# Substitutions in a nanobody directed at a Brassica helicase C-terminal domain-containing protein

Target, a helicase C-terminal domain-containing protein from Brassica (possibly a single domain of it): MSHVSKFRVVGLFFMVGDDNAEKTPETAFQNKKAALLQIIEENLVAKTIIFCNKIETCRKVENIFKRLDGNERQLHVLPFHAAFAQGTRLTNMEEFTLSHPEDHSLFLVCTDRASRGIDSSGVDHVVLFDFPRDPSEYVRRFSQNPFVFFMV

Starting nanobody, numbered sequentially along the chain: QVQLQESGGGLVQAGGSLRLSCTASGRTSDIVYMGWFRQAPGKEREFVATVSRRGNLPDYADSVKGRFTISRDNAKNTVYLQMNSLKPEDTAVYYCAAWLLLRRPGLRINVYWGQGTQVTVSS

In silico complex, binder last:
């Protein structure tokens, strides 16, 4: 069996909130939102996983996509965390895993706890919207993905 | 560095309209997003609206959705906030914000603020 080269993981760090202006939870979120939307605007890919530390943050991120998508149906958000019933989570995971979208992008928005056991095959981007306690774990976990973005 | 100059604030009766403008100067080519925050007396600065460089990704706080419209004129490095159906609770100092992408070791998103413009909505 020939050796198949895998995509090398590229850890890209966004330094967010490096100003001395008024730092509040709202301004911190908006700074991270600006970084997230820059990633999307620069390279719109088929499948992205977005990790947040809290369910509350997941919901805010989901709302960004719902507001931005309007009537275009180009940005499909799929929540995957405990605020949704297990059946809904399984349906969203199945759609994320099995779809091969050509005319839209899928965004799986999850917490680290909910994401255990996620098959990352075919995922183009992994975004750590909140900085994880162990970033090396994520680099190892997604070693077969082309890009992993950390928001610092 | 960028400098942000707001204009268009003032006194208006409830139900009225105002249009705010914010013009950026300096390193404007690095701006990736612009937007508006507001701060009422005794409150923290709160998000109002943002829009991407191309003007194709507007976002709004729930409290202003459907009443306010954000837009950009990139040739003038200017962002606009059209405020309709104004309410007394919209009274605040409105601050322009610009997010810049800076390329130091690693990528960096910094936010810069204007000095603010007062909007007062009387009943």
């Amino acid at each position: 069996m020939s050796h198949v080269s895998k995509f090398r993981v590229v850890g890209l760090f966004f330094m967010v909130g490096d100003d001395n202006a008024e730092k509040t939870p709202e301004t911190a979120f908006q700074n991270k939102k600006a970084a997230l939307l820059q990633i999307i605007e620069e390279n719109l890919v088929a499948k992205t996983i977005i990790f947040c530390n809290k369910i509350e943050t997941c919901r805010k991120v989901e709302n960004i996509f719902k507001r931005l998508d309007g009537n275009e149906r180009q940005l499909h958000v799929l929540p995957f965390h405990a605020a949704f019933a297990q059946g809904t989570r399984l349906t969203n995971m199945e759609e994320f895993t099995l779809s091969h979208p050509e005319d839209h992008s899928l965004f799986l928005v999850c917490t680290d706890r909910a994401s255990r056991g996620i098959d990352s095959s075919g995922v183009d981007h992994v975004v750590l919207f909140d900085f994880p306690r162990d970033p090396s774990e994520y680099v190892r976990r997604f070693s077969q993905n082309p890009f992993v973005f950390f928001m610092v | 560095q960028v400098q942000l100059q707001e204009s268009g604030g003032g006194l208006v009766q409830a139900g009225g309209s105002l249009r705010l403008s914010c013009t950026a100067s300096g390193r404007t080519s690095d701006i990736v997003y612009m937007g508006w925050f507001r701060q009422a007396p005794g409150k923290e600065r709160e998000f109002v609206a943002t829009v991407s460089r191309r003007g194709n990704l507007p976002d709004y706080a729930d409290s202003v959705k459907g009443r306010f419209t954000i837009s950009r004129d990139n040739a003038k490095n200017t962002v606009y906030l059209q405020m309709n159906s104004l309410k007394p609770e919209d009274t605040a100092v409105y601050y322009c914000a610009a997010w810049l992408l800076l390329r130091r070791p690693g990528l960096r998103i910094n936010v810069y603020w204007g000095q603010g413009t007062q909007v007062t909505v009387s009943s």

All structures and effects on binding described here were computed, and should be read as plausible predictions rather than measurements.

## Aliphatic side chains of CDR3 and CDR2

Trial 1 introduced Leu107Ile into CDR3, and predicted recognition of the target was poorer than in the starting design. Leu107 had rested against target Phe14 and shared a main-chain hydrogen bond with target Met15, whereas the variant could not be placed reliably. Isoleucine has the same size as leucine but branches closer to the backbone, so shape may have mattered here as well as hydrophobicity. The starting design remained the current lead.

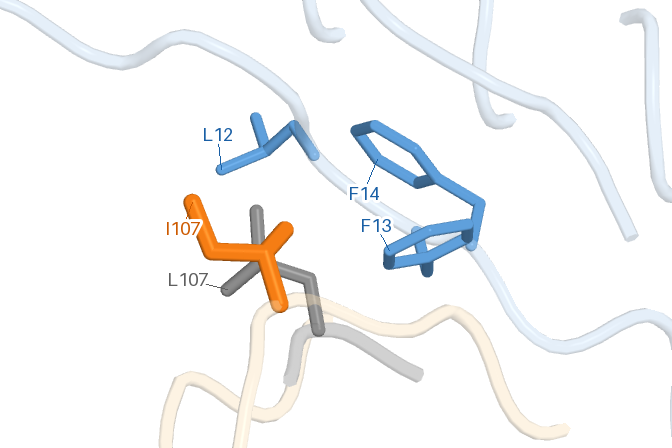
Leu107Ile, with the old side chain in gray, the new one in orange, and target Leu12, Phe13 and Phe14 in blue. Dashes in these pictures mark polar contacts in a single prediction; only those that persist from model to model count as bonds in the text.

In trial 2, Leu107Gly was predicted to reduce affinity greatly compared with the current lead. No dependable binding mode emerged. Glycine removes the side chain that had met target Phe14 and makes the backbone more flexible, either of which could have unsettled this part of CDR3.

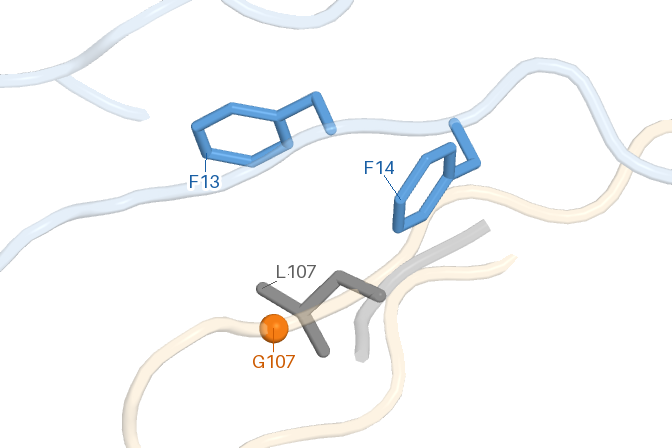
Leu107Gly beside target Phe13 and Phe14.

Trial 3 set Leu57Asn, in CDR2, against the current lead, and the advantage in modelled binding went to the lead by a wide margin. Leu57 had made a nonpolar contact with target Leu68, while the variant's position on the target was uncertain. Asparagine is broadly similar in shape but polar, which suggested that this site needed a hydrophobic partner.

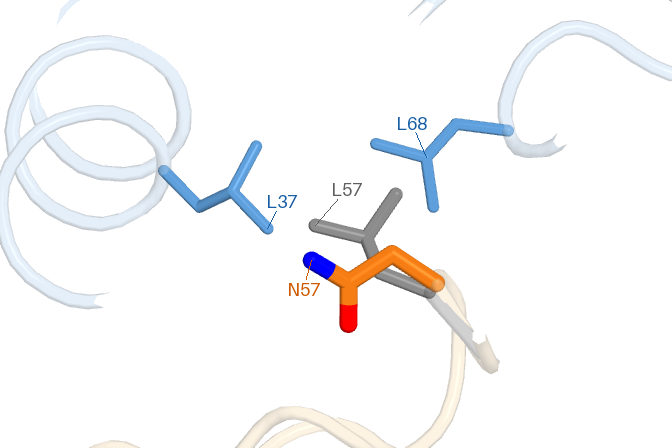
Leu57Asn, superimposed on the earlier design's pose, with target Leu37 and Leu68.

In trial 4, the computed interaction of the Ile109Val variant lost much of its strength against the current lead. Ile109, in CDR3, had lain against target Phe14 and Ala35, with its backbone hydrogen-bonded to that of target Met15. The valine variant yielded no well-defined complex. Because valine is only one methylene group shorter, the result pointed to a closely fitted contact.

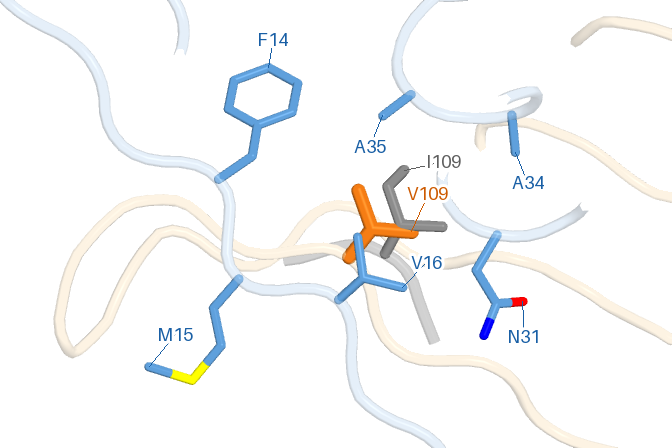
Ile109Val among target residues including Phe14, Met15 and Ala35.

## CDR1 position 33 and the other binding loops

In trial 5, the binder was changed by Tyr33Phe in CDR1, and a severe impairment of predicted binding followed. Tyr33 had contacted Ala34 and Leu37 on a target helix and formed a hydrogen bond to the Leu37 backbone. With phenylalanine, no trustworthy placement was found. One interpretation was that the bulky ring was tolerated only while its hydroxyl group could bond to the helix.

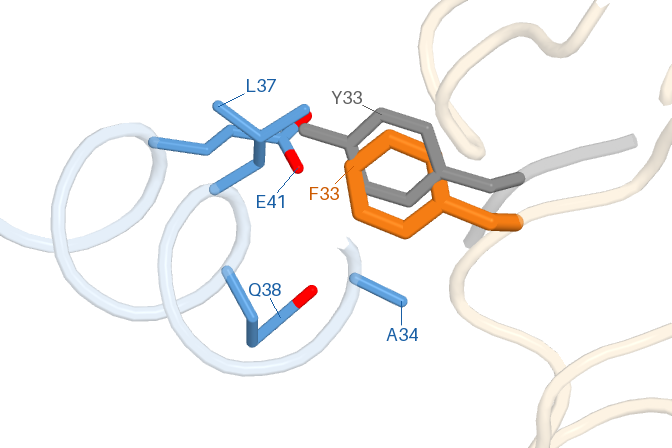
Tyr33Phe facing target Ala34, Leu37, Gln38 and Glu41.

Trial 6 indicated that Tyr33Ala might render the binder less potent than the current lead, according to the prediction. This variant also lacked a settled orientation, although the penalty was smaller than for phenylalanine. Alanine may have relieved crowding by the ring while offering too little surface to replace its contacts with target Ala34 and Leu37.

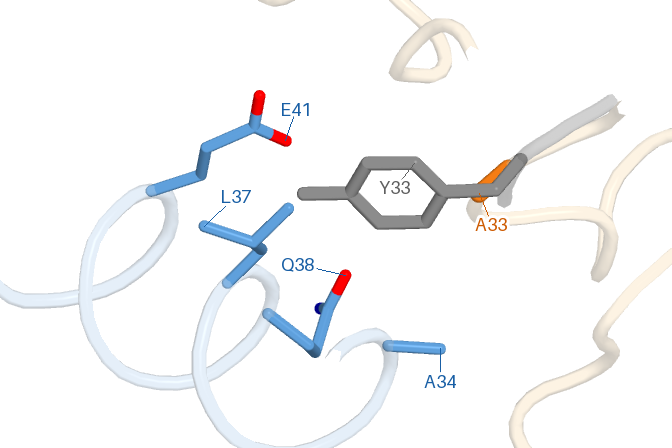
Tyr33Ala with target Ala34, Leu37, Gln38 and Glu41.

In the Arg104Pro/Ile109Asp variant of trial 7, modelled recognition of the target was far poorer than in the current lead. Of these CDR3 residues, Arg104 had made no consistent contact, whereas Ile109 had occupied the nonpolar patch at target Phe14 and Ala35. The variant's contacts could not be assigned. Burying a carboxylate in that patch would probably be costly, but the proline could also have distorted the loop, and the effects were not separated.

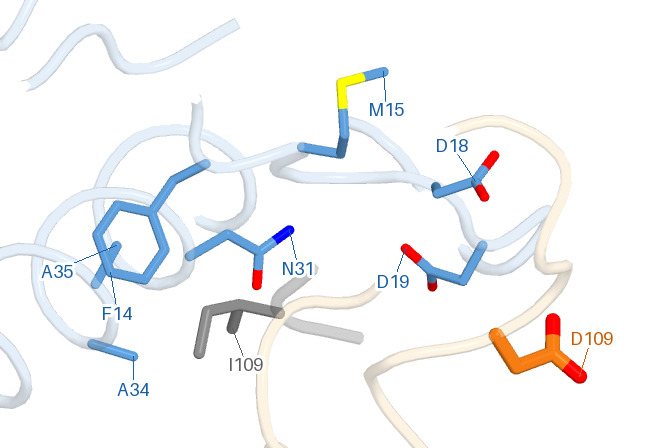
Ile109Asp, overlaid on the earlier design's pose, with target residues including Phe14, Met15, Asp18 and Ala35.

In trial 8, Tyr33Val was predicted to enhance affinity greatly compared with the current lead. Val33 kept the contact with target Ala34 but gave up the packing and hydrogen bond at target Leu37. The gains appeared in CDR2, where Thr50 now packed against target Lys33, and Ser52 and the backbone of Arg54 formed hydrogen bonds to target Glu41.

Taken with the phenylalanine and alanine results, this suggested that valine was small enough to let CDR2 settle against the helix, yet large enough to preserve useful packing. The Tyr33Val variant became the current lead.

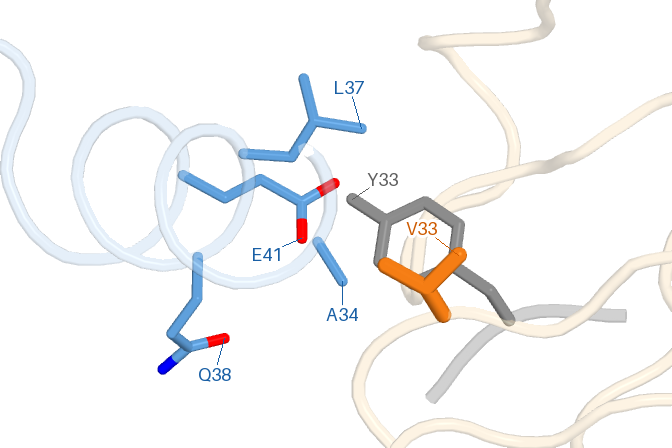
Tyr33Val alongside target Ala34, Leu37, Gln38 and Glu41.

Trial 9 compared Ser52Tyr/Leu107Phe with the current lead, and computed binding strongly favored the lead. Ser52 in CDR2 had been hydrogen-bonded to target Glu41, while Leu107 in CDR3 had no persistent contact in this lead. The variant produced no credible complex. Tyrosine may have been too large for the space next to Glu41, although a contribution from the new phenylalanine could not be excluded.

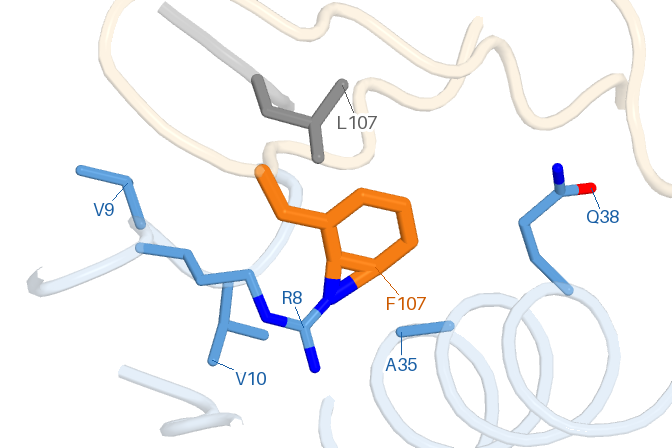
Leu107Phe with target Arg8, Val9, Val10, Ala35 and Gln38.

In trial 10, the predicted interaction of the Arg108Asp variant weakened sharply against the current lead. Arg108, in CDR3, had no stable partner on the target in this lead, and the variant could not be positioned with confidence, so the contacts did not explain the loss. An effect of charge reversal on the loop was possible.

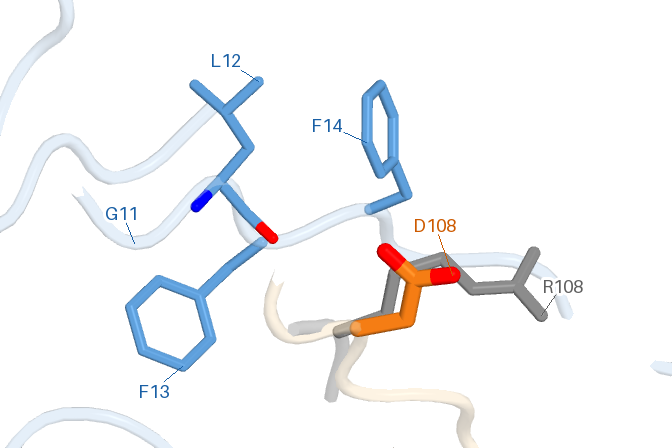
Arg108Asp near target Gly11, Leu12, Phe13 and Phe14.

## Charged contacts and backbone of CDR2

In trial 11, the binder received Asp59Glu, and modelled binding was impaired. Asp59 had formed salt bridges with target Lys33 and Arg67. Glu59 retained them and also packed against those residues and target Ile64 and Leu68. Elsewhere, binder Tyr60 gained a contact with target Asp69, while binder Thr50 lost its packing against Lys33.

The longer, more flexible side chain may have displaced its neighbors while keeping the same charge partners. Its broader contact brought no benefit, and aspartate was retained.

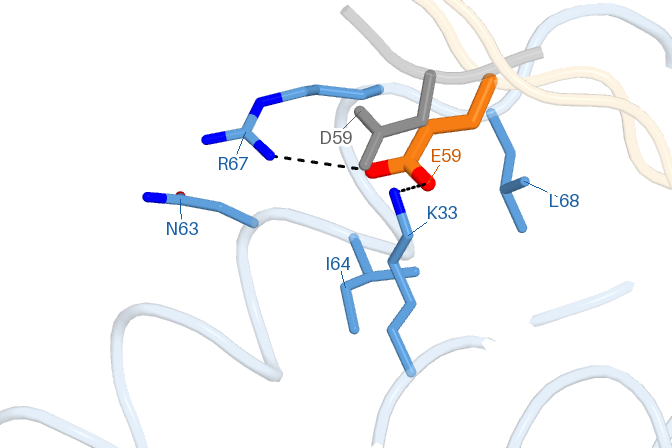
Asp59Glu among target Lys33, Asn63, Ile64, Arg67 and Leu68.

In trial 12, Pro58Thr was expected to render the binder more potent than the current lead. Pro58 had only grazed target Arg67 and Leu68. Thr58 formed hydrogen bonds to the backbone of target Asp69 through its main chain and its side chain, although binder Leu57 lost its contact with target Leu68.

Proline lacks an amide hydrogen and restricts backbone geometry, so replacing it may have let CDR2 adapt to this target loop. The substitution was carried forward, making Tyr33Val/Pro58Thr the current lead.

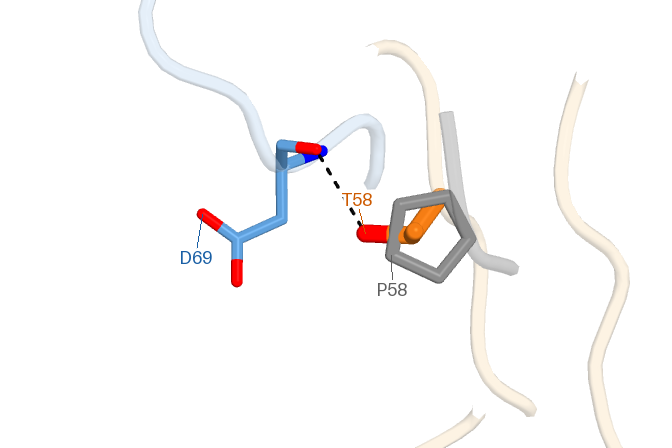
Pro58Thr next to target Asp69.

In the Arg54Lys variant of trial 13, predicted recognition was about equal to that of the current lead. Lys54 preserved the packing against target Glu41 and the hydrogen bond from its own backbone to that residue. Arginine's bond to the Glu41 backbone disappeared, as did the side-chain bond from binder Thr58 to target Asp69. Neither appeared essential, and the lead kept Arg54.

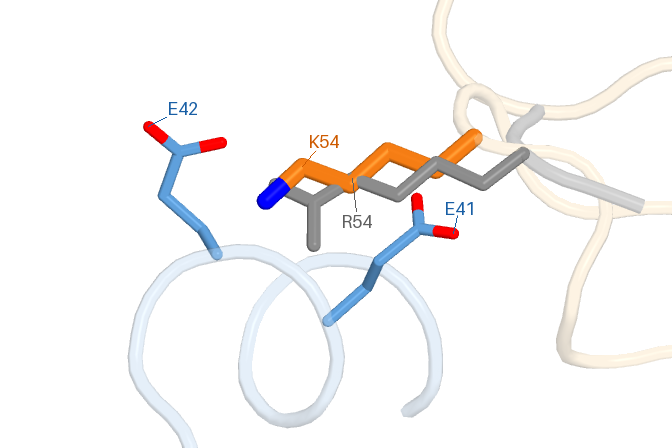
Arg54Lys beside target Glu41 and Glu42.

## Binder loops along the target helix and its neighboring segments

In trial 14, Leu107Pro/Ile109Val was predicted to reduce affinity compared with the current lead. In this lead, Leu107 lay against target Leu12 and Phe14 and made main-chain hydrogen bonds with target Phe14 and Met15, whereas Pro107 only brushed Leu12 to Phe14. Val109 still reached target Ala35 but lost isoleucine's packing against Phe14 and its backbone bond with Met15.

CDR3 thus appeared to loosen from the target strand, consistent with proline's poor fit to strand pairing and valine's shorter reach. The share of each substitution was unresolved, and neither was kept.

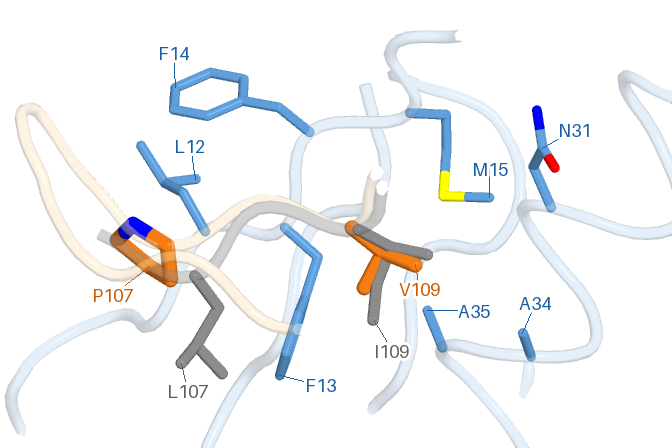
Leu107Pro/Ile109Val with target residues including Leu12, Phe14, Met15 and Ala35.

Trial 15 matched Val32Ile/Asn56Thr against the current lead, and the advantage in computed binding went to the variant. In CDR1, Ile32 contacted target Gln38 as valine had. In CDR2, Asn56 had made only glancing contact with target Glu41 and the target loop from Asp69 to Glu72. Thr56 packed against Glu41 and Glu72, and hydrogen-bonded to Glu41 through its backbone and side chain.

Threonine holds a hydroxyl close to the main chain, an arrangement suited to binding a carboxylate. The visible changes centered on position 56, but neither substitution was tested alone, so the gain belonged to the pair. Both entered the current lead.

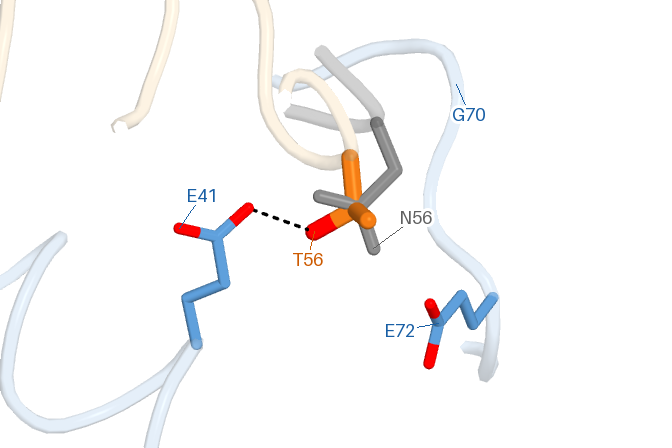
Asn56Thr with target Glu41, Gly70 and Glu72.

In trial 16, the modelled interaction of the Thr58Asn variant roughly kept the strength of the current lead. Asn58 maintained the main-chain hydrogen bond with target Asp69 but lacked the bond made by the threonine hydroxyl. This again suggested that the hydroxyl contributed little. The lead was unchanged.

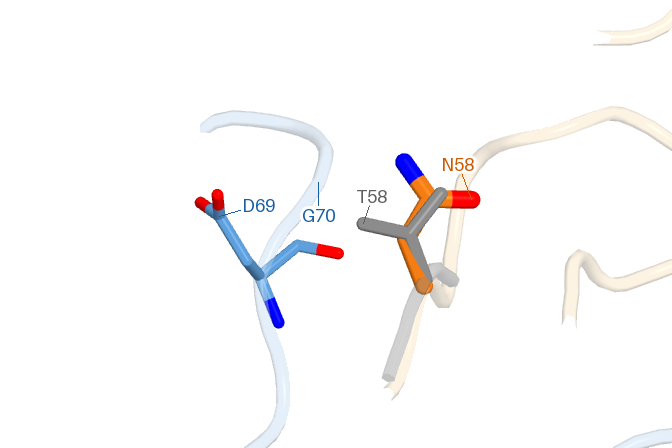
Thr58Asn near target Asp69 and Gly70.

In trial 17, the binder was changed by Thr58Ile, with essentially no net effect on predicted binding. Ile58 lost the hydrogen bonds to target Asp69 and only skimmed target Leu68, while the backbone of binder Tyr60 gained a hydrogen bond to target Arg67.

That new bond may have compensated. Since threonine, asparagine and isoleucine fared alike, the earlier gain at position 58 probably owed more to the removal of proline than to any particular bond. Thr58 stayed in the lead.

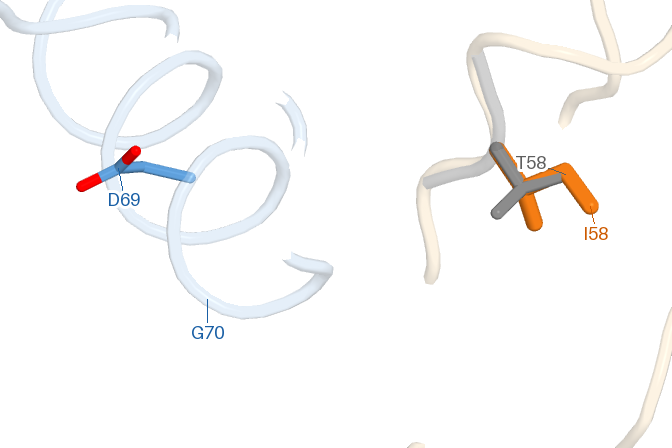
Thr58Ile beside target Asp69 and Gly70.

In trial 18, Ile109Trp was expected to leave the binder less potent than the current lead. In this lead, Ile109 contacted target Ala35 and paired its backbone with target Gly17. Trp109 paired with target Val16 instead, spread over target Met15, Ala34, Ala35 and Gln38, and hydrogen-bonded to the backbone of target Asn31.

Farther away, binder Ser52 gained packing against target Glu41 and binder Tyr60 gained a backbone bond to target Arg67, but binder Thr50 lost its hydrogen bond to target Lys33. The contacts alone did not account for the decline, although the large indole may have forced a less favorable overall fit. Isoleucine was retained.

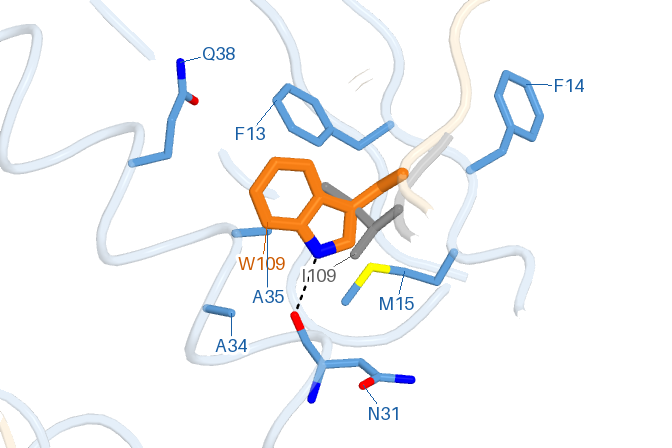
Ile109Trp among target residues including Met15, Asn31, Ala34, Ala35 and Gln38.

## The interface as a whole

The best design carried Val32Ile/Tyr33Val/Asn56Thr/Pro58Thr. It was predicted to bind far better than the starting nanobody, and its interface was modelled with confidence.

Final sequence: QVQLQESGGGLVQAGGSLRLSCTASGRTSDIIVMGWFRQAPGKEREFVATVSRRGTLTDYADSVKGRFTISRDNAKNTVYLQMNSLKPEDTAVYYCAAWLLLRRPGLRINVYWGQGTQVTVSS

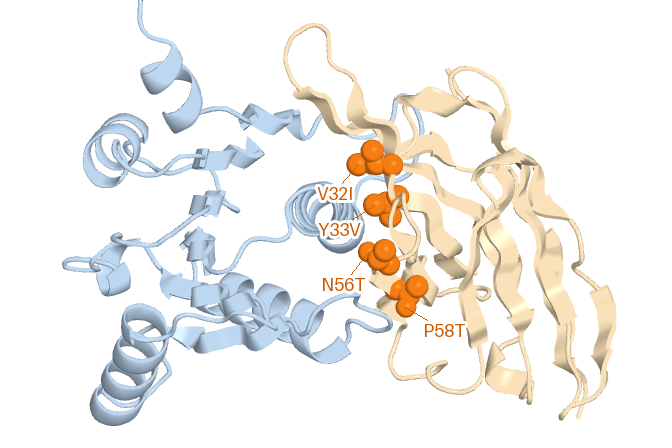
The whole final complex, with the target in pale blue, the binder in pale orange and the side chains that differ from the start as orange spheres.

The predictions favored compact hydrophobic residues in CDR1, with Val33 against target Ala34 and Ile32 against target Gln38. Binder Phe37, Phe47 and Trp99, which were never varied, covered the same helix around target Gln30.

In CDR2, they favored hydrogen-bond donors around target Glu41, supplied by the small hydroxyl-bearing residues Ser52 and Thr56 and the backbone of positions 53 to 56. Binder Arg53 and Arg54 paired with target Glu42, and lysine had been tolerated at 54 in an earlier lead. Position 57 suited a hydrophobic leucine, which finally lay against target Leu37, Ile40 and Glu41. Position 58 accepted each non-proline residue tried, and position 59 preferred the short aspartate for bridging target Lys33 and Arg67.

In CDR3, the preferred residues were Leu107, finally against target Leu12, and Ile109, against target Ala35 with its backbone bonded to target Gly17. Both smaller and larger side chains fared worse at 109.

The predictions argued against an aromatic ring or alanine at binder position 33, asparagine at 57, proline at 58, glutamate at 59, isoleucine or glycine at 107, aspartate at 108, and valine or tryptophan at 109. Tyrosine at 52, proline at 104, phenylalanine or proline at 107, and aspartate at 109 were disfavored with less certainty, having been tried only in combinations.